Scientist: The target is a DUF4625 domain-containing protein from Cytophagales: MKPFKSVLIFLAAGVAGWGCGKNDPEAQDTEAPVITVASPVTGSTFEAGSQIRFEAEIEDNAGLAICNVNIHSNFDGHSHARIAASPLSFEKSFTLTGKKASISELIDIPSDATPGNYHFIVKAIDEARNATGYSDGSTKEIDITISAKN

The starting minibinder is: SHHLDLPAFKHEGEIYVIIEGVVYVLDDERVYRRIMRLVYRFRRLHHRLRRVERETGDEREMRRILRRQRRIIRRVERIVRRYFREKARQQ

Here is the predicted structure of the unmutated complex.
Amino acid sequence: MKPFKSVLIFLAAGVAGWGCGKNDPEAQDTEAPVITVASPVTGSTFEAGSQIRFEAEIEDNAGLAICNVNIHSNFDGHSHARIAASPLSFEKSFTLTGKKASISELIDIPSDATPGNYHFIVKAIDEARNATGYSDGSTKEIDITISAKN
Amino acid sequence: SHHLDLPAFKHEGEIYVIIEGVVYVLDDERVYRRIMRLVYRFRRLHHRLRRVERETGDEREMRRILRRQRRIIRRVERIVRRYFREKARQQ
Repeated sequence: MKPFKSVLIFLAAGVAGWGCGKNDPEAQDTEAPVITVASPVTGSTFEAGSQIRFEAEIEDNAGLAICNVNIHSNFDGHSHARIAASPLSFEKSFTLTGKKASISELIDIPSDATPGNYHFIVKAIDEARNATGYSDGSTKEIDITISAKN
Repeated sequence: SHHLDLPAFKHEGEIYVIIEGVVYVLDDERVYRRIMRLVYRFRRLHHRLRRVERETGDEREMRRILRRQRRIIRRVERIVRRYFREKARQQ
């Protein structure tokens, strides 16, 4: 005899407890955060050993929780045989609070970072666990280039 | 356009994976490494999809890429389901 529905506890990873289908005129907790990235801009080039200035504003109708920044190579399967390979791989998450947040961070590029094309990707999750995505364009993907040091 | 998504990342010692709008939170590094290998493959397909869209608009190739991405999503989903099944058994 099992008096508890243990599945509900795990569905709530967040424990359940919302009657949130009440047609509240406030926006339902189904909308992902809105990200506006001021910097970097698509097509920017950064020298290995320099810094990328990350500037963004993030808004949500319910309340923000996390922003995640990821930078990874976009070499399209090209060989690195002619260049010593040390592709930049960067990831950092920011705890956010409130319905609006501003992020201003400097991201160091190693001096030995492999020159080439990279994707700078910004994602966010709100307190209701609505996440940005590629399907609606709410995840921001910014194409950047790293050039060789000096 | 109909881009698919498979976000995954770490935050404060926890692993976040989003599958079809559902956020899963895990705490197992080995499971994360398995998922991330698939996410990396998914990302390469996404970049290829964007290129095909931009350069040719070849819908047959785009559908091919999307089918490969859906297979990756299903595999990640199986890994996540197994993780939670195993975690429930340990309680």

Where do they meet?

Colleague: The binder's first strand lies against target strand residues I66, N68, T95 and I125. Its N-terminal loop rests on target Y134, and its first helix faces target H72, H119, E141 and D143. All structures and effects here are computed predictions, so real binding may differ.

Scientist: What does F9T+G21E+Q91Y do in the first round?

Colleague: It comes out far behind in the prediction. Binder F9 originally lies against target I66, N68 and I125, a patch threonine may be too small to cover. Binder G21 only grazes target R129, and binder Q91 has no steady partner. The variant cannot be placed reliably.

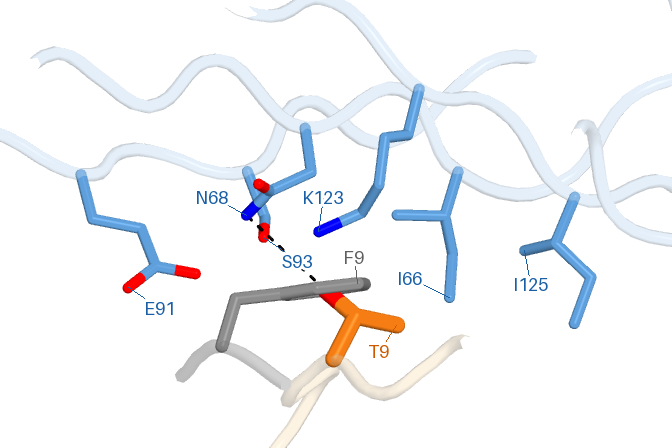
F9T near target I66, N68 and I125, with the old side chain gray, the new one orange and target residues blue. In every panel, a dashed line is a polar contact in that particular model; a bond that most other predictions lack is treated as absent in the text.

Scientist: And D5R+F9I+Y40K?

Colleague: Binding is predicted to weaken sharply, with no dependable pose. Binder D5 hydrogen-bonds to the backbone of target Y134, which long, positive arginine may not manage. Isoleucine lacks binder F9's flat ring, while binder Y40 has no steady contact to lose.

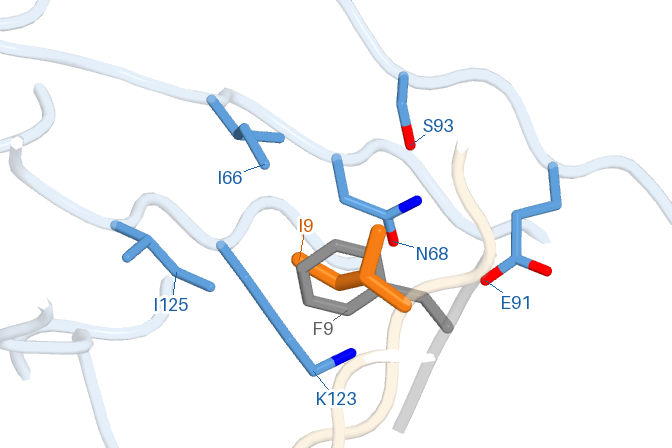
F9I, overlaid on the earlier pose, near target I66, N68 and I125.

Scientist: What about F9M+Y40Q+R50H?

Colleague: It underperforms in silico, and its placement is uncertain. Binder R50 forms salt bridges with target E141 and D143, which shorter, mostly neutral histidine probably cannot keep. Losing the binder's F9 ring may also contribute.

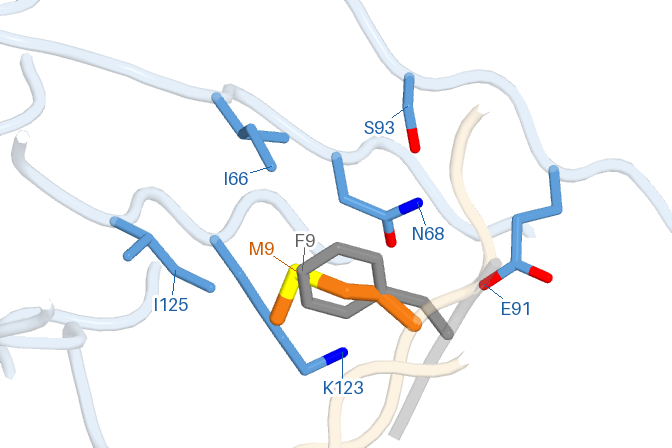
F9M, overlaid on the earlier pose, near target I66, N68 and I125.

Scientist: How does G21Q+L38F fare?

Colleague: It comes out ahead in the prediction and becomes the baseline. Where glycine only brushes target R129, binder Q21 settles against target A131, T132 and G133, hydrogen-bonding to A131's backbone and to S135 and D136. An amide both donates and accepts hydrogen bonds, which suits this polar loop. The pose shifts: binder D5 pairs with target K123, while binder H47 leaves target H119. Binder position 38 has no steady contact either way, though the swaps' effects cannot be separated.

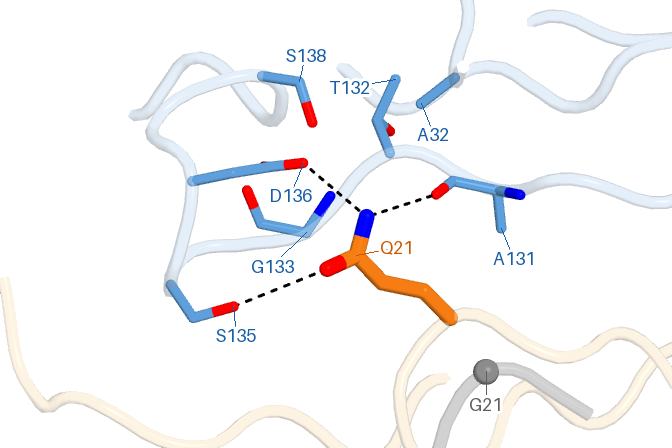
G21Q beside target A131, T132, G133, S135 and D136.

Scientist: What happens with Y16R+H47M?

Colleague: It is predicted to bind much more weakly, without a reliable pose. Arginine brings charge where binder Y16 meets hydrophobic target I66. Methionine probably cannot replace binder H47's hydrogen bonds to target H72 and the S73 backbone.

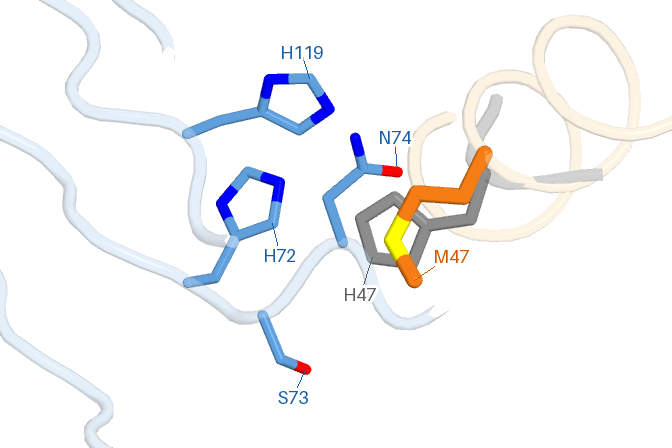
H47M, overlaid on the earlier pose, near target H72, S73 and H119.

Scientist: And I18L+Q21Y?

Colleague: That pair falls far behind in the prediction. Leucine may fit target I125 and A131 less snugly than binder I18, and tyrosine may crowd the loop that binder Q21 holds. No trustworthy pose confirms either idea.

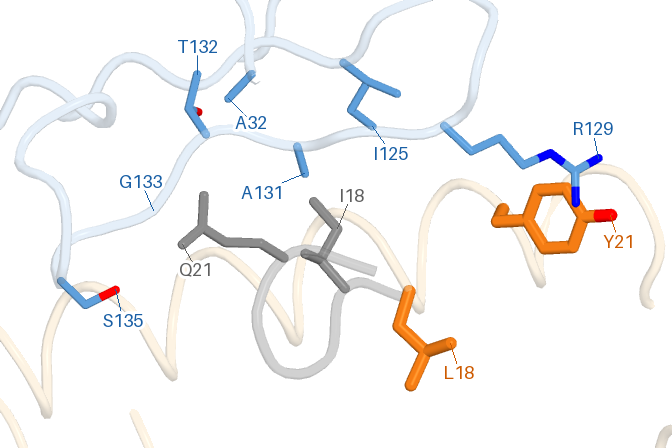
I18L+Q21Y, overlaid on the earlier pose, near target I125, A131 and S135.

Scientist: What does S1F+Q21L do?

Colleague: It underperforms badly in silico and finds no clear placement. Binder S1 only skims target Y134 and S135. Leucine lacks the amide that binder Q21 offers the target loop, a plausible cost.

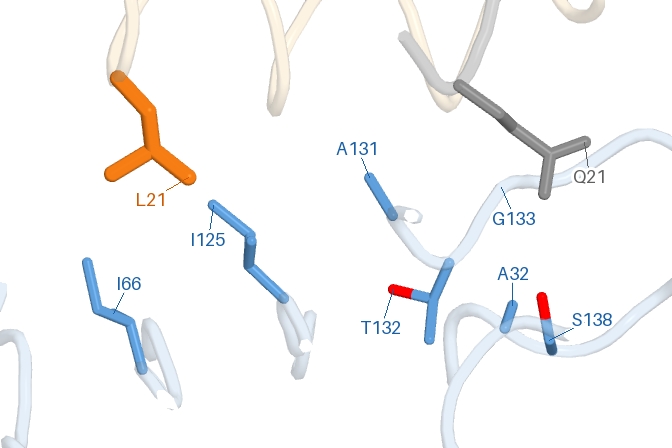
Q21L, overlaid on the earlier pose, near target A131, T132 and G133.

Scientist: How about F9Y+E12K?

Colleague: Predicted binding is far weaker, and the pose is unsettled. Binder F9 sits against target I66, N68 and S93, where an added hydroxyl may not fit. Lysine reverses binder E12's charge and could break its hydrogen bond to target T95.

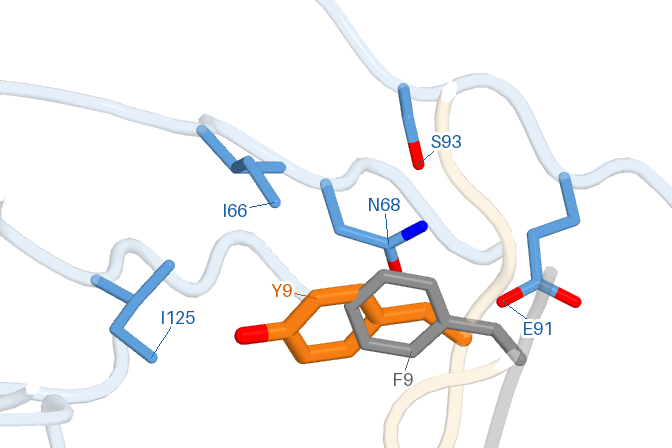
F9Y beside target I66, N68 and S93.

Scientist: And F9L+R51H?

Colleague: It lands well behind the baseline in the prediction, with no convincing pose. Binder R51 hardly reaches target D76 in this baseline, so I suspect the loss of binder F9's broad ring, though neither swap appears alone.

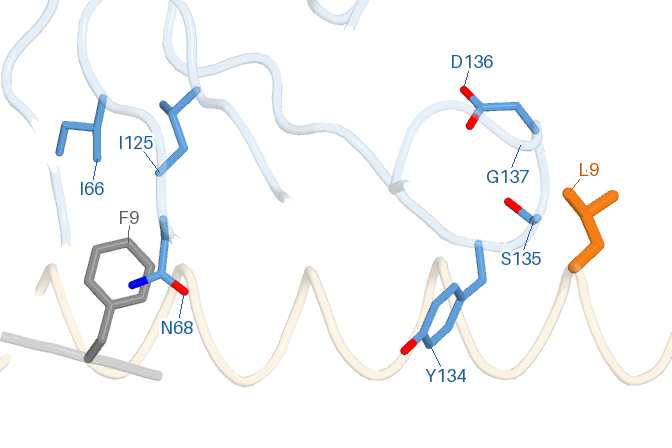
F9L, overlaid on the earlier pose, near target I66, N68 and I125.

Scientist: What comes of Q21L+R50L?

Colleague: It is predicted to weaken binding greatly, leaving placement uncertain. Leucine can reproduce neither binder Q21's side-chain hydrogen bonds nor binder R50's bonds to target H119, E141 and D143. Both sites probably prefer polar partners.

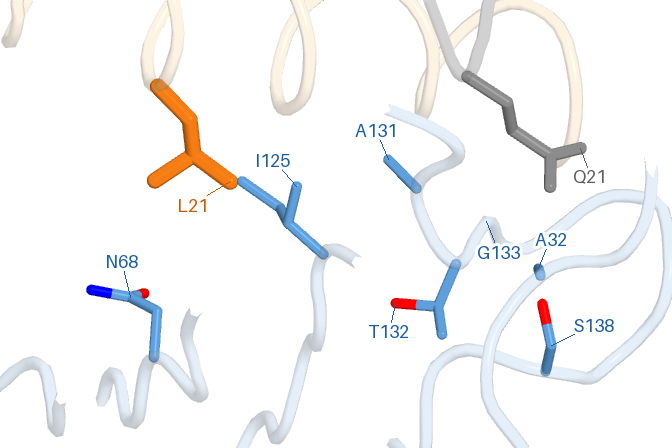
Q21L, overlaid on the earlier pose, beside target A131, T132 and G133.

Scientist: What about L4M+R54P?

Colleague: It outperforms the baseline in silico and replaces it. Binder position 4 grazes target Y134 either way, and proline gives up binder R54's faint touch on target N74. Binder H3 gains a backbone hydrogen bond with target S135, and binder H47 regains target H119, but loses its bond to S73; binder D5 loses its salt bridge. Proline usually disrupts helices, and these contacts don't clearly explain the gain.

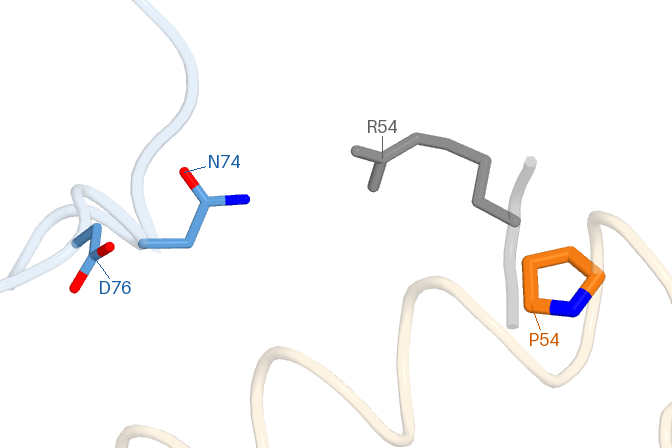
R54P near target N74 and D76.

Scientist: How does V23L+F84I do?

Colleague: It comes out far behind in the prediction. Binder V23 touches target I125 and R129, whereas leucine keeps only R129. The pose shifts and binder Q21 loses a hydrogen bond to target A131, perhaps because leucine needs more room. Binder position 84 has no steady contact before or after, but could affect folding.

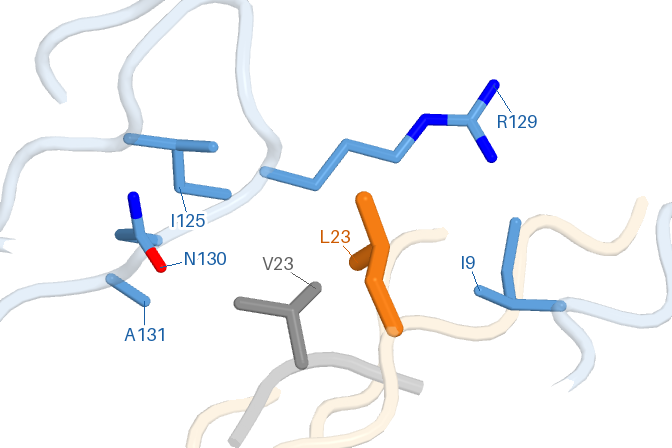
V23L near target I125, R129 and A131.

Scientist: And F9M+V23Q?

Colleague: It is predicted to bind far more weakly. In a different pose, methionine retains binder F9's contacts with target I66, N68 and I125. Binder Q23 keeps target R129 but loses I125, plausibly a poor partner for a polar amide.

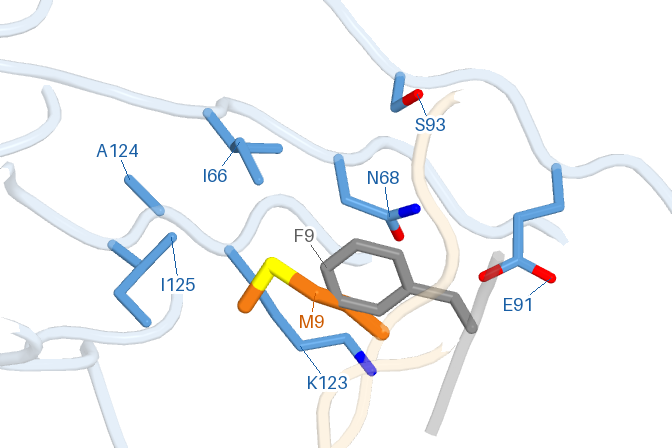
F9M beside target I66, N68 and I125.

Scientist: What does F9Y+E12D+Y24E give?

Colleague: It underperforms heavily in silico, with no reliable placement. Tyrosine again adds a hydroxyl near target I66 and I125, and aspartate may be too short for binder E12's bond to target T95. Binder Y24 has no steady target contact, so its swap may act through the fold.

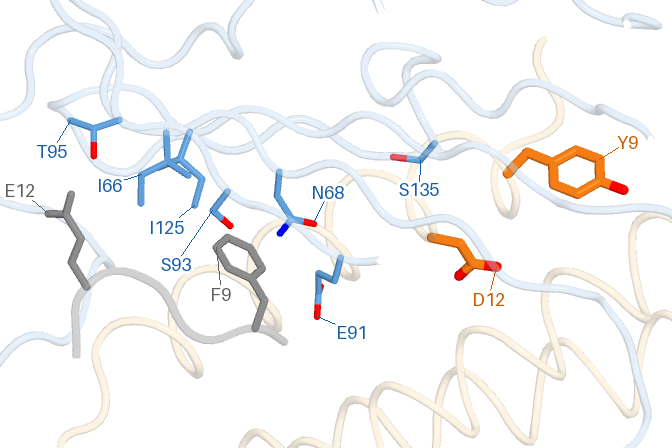
F9Y+E12D, overlaid on the earlier pose, near target I66, T95 and I125.

Scientist: How about Q21H+H47D?

Colleague: It comes out about level in the prediction, so the baseline stays. Histidine loses binder Q21's network and merely brushes target R129. Binder D47 keeps the hydrogen bond to target H72 and adds one to H119, while binder D5 and R51 gain bonds to target K123 and N74, respectively. These gains may offset the loss, so glutamine is not indispensable.

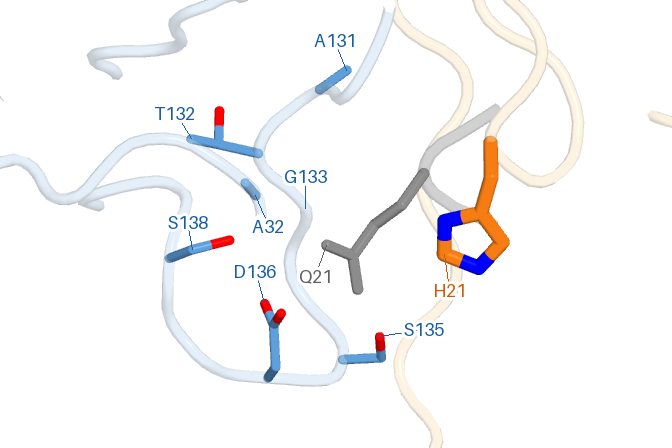
Q21H near target A131, S135 and D136.

Scientist: And H3Y+M4L+P7A?

Colleague: It is predicted to bind much more tightly and becomes the baseline. Binder Y3 rests on target Y134 as histidine does, without the backbone bond to S135; restored binder L4 still grazes Y134. Binder A7 keeps proline's contact with target K123. Binder D5 gains a salt bridge to target K123 and a hydrogen bond to Y134's backbone, and binder V23 reaches target A131. Removing proline may relax the strand, and tyrosine may suit its aromatic neighbor, but no swap is isolated.

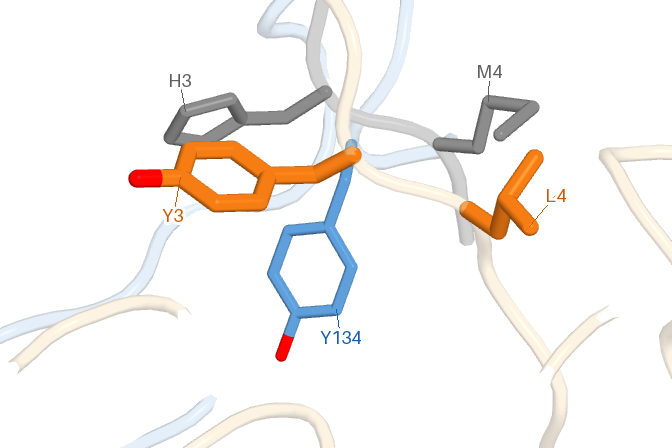
H3Y+M4L beside target Y134.

Scientist: Which design is best overall?

Colleague: That one, carrying H3Y+P7A+G21Q+L38F+R54P. It comes out far ahead of the start in the prediction, with a confidently modelled interface: SHYLDLAAFKHEGEIYVIIEQVVYVLDDERVYRRIMRFVYRFRRLHHRLRRVEPETGDEREMRRILRRQRRIIRRVERIVRRYFREKARQQ

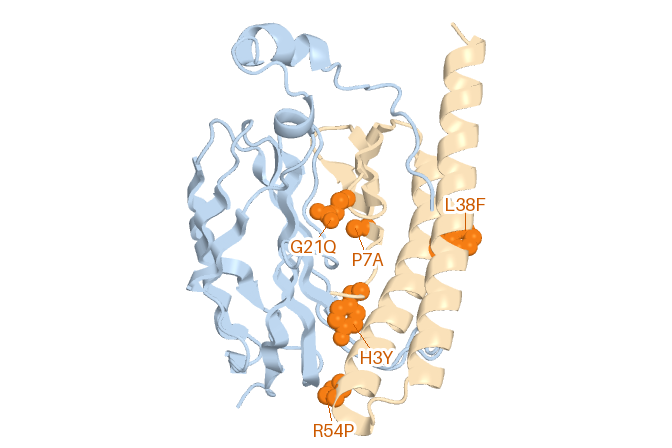
The final complex, with the target pale blue, the binder pale orange and side chains that differ from the start as orange spheres.

Scientist: So what does this target want from a binder?

Colleague: The predictions favor a hydrophobic center with polar edges, although grouped swaps make each preference an inference. Binder F9, Y16, I18 and compact V23 cover the area around target I66 and I125. Binder Y3, acidic D5 and small A7 engage target Y134 and K123. Hydrogen-bonding side chains suit binder positions 11 and 12, facing target T95; 21, along the target's A131 loop; and 47, by target H72 and H119. Positive binder R50 complements target E141 and D143.

The predictions argue against replacing binder F9, enlarging binder V23, removing the charge at binder position 50, or putting greasy side chains at binder positions 21 and 47.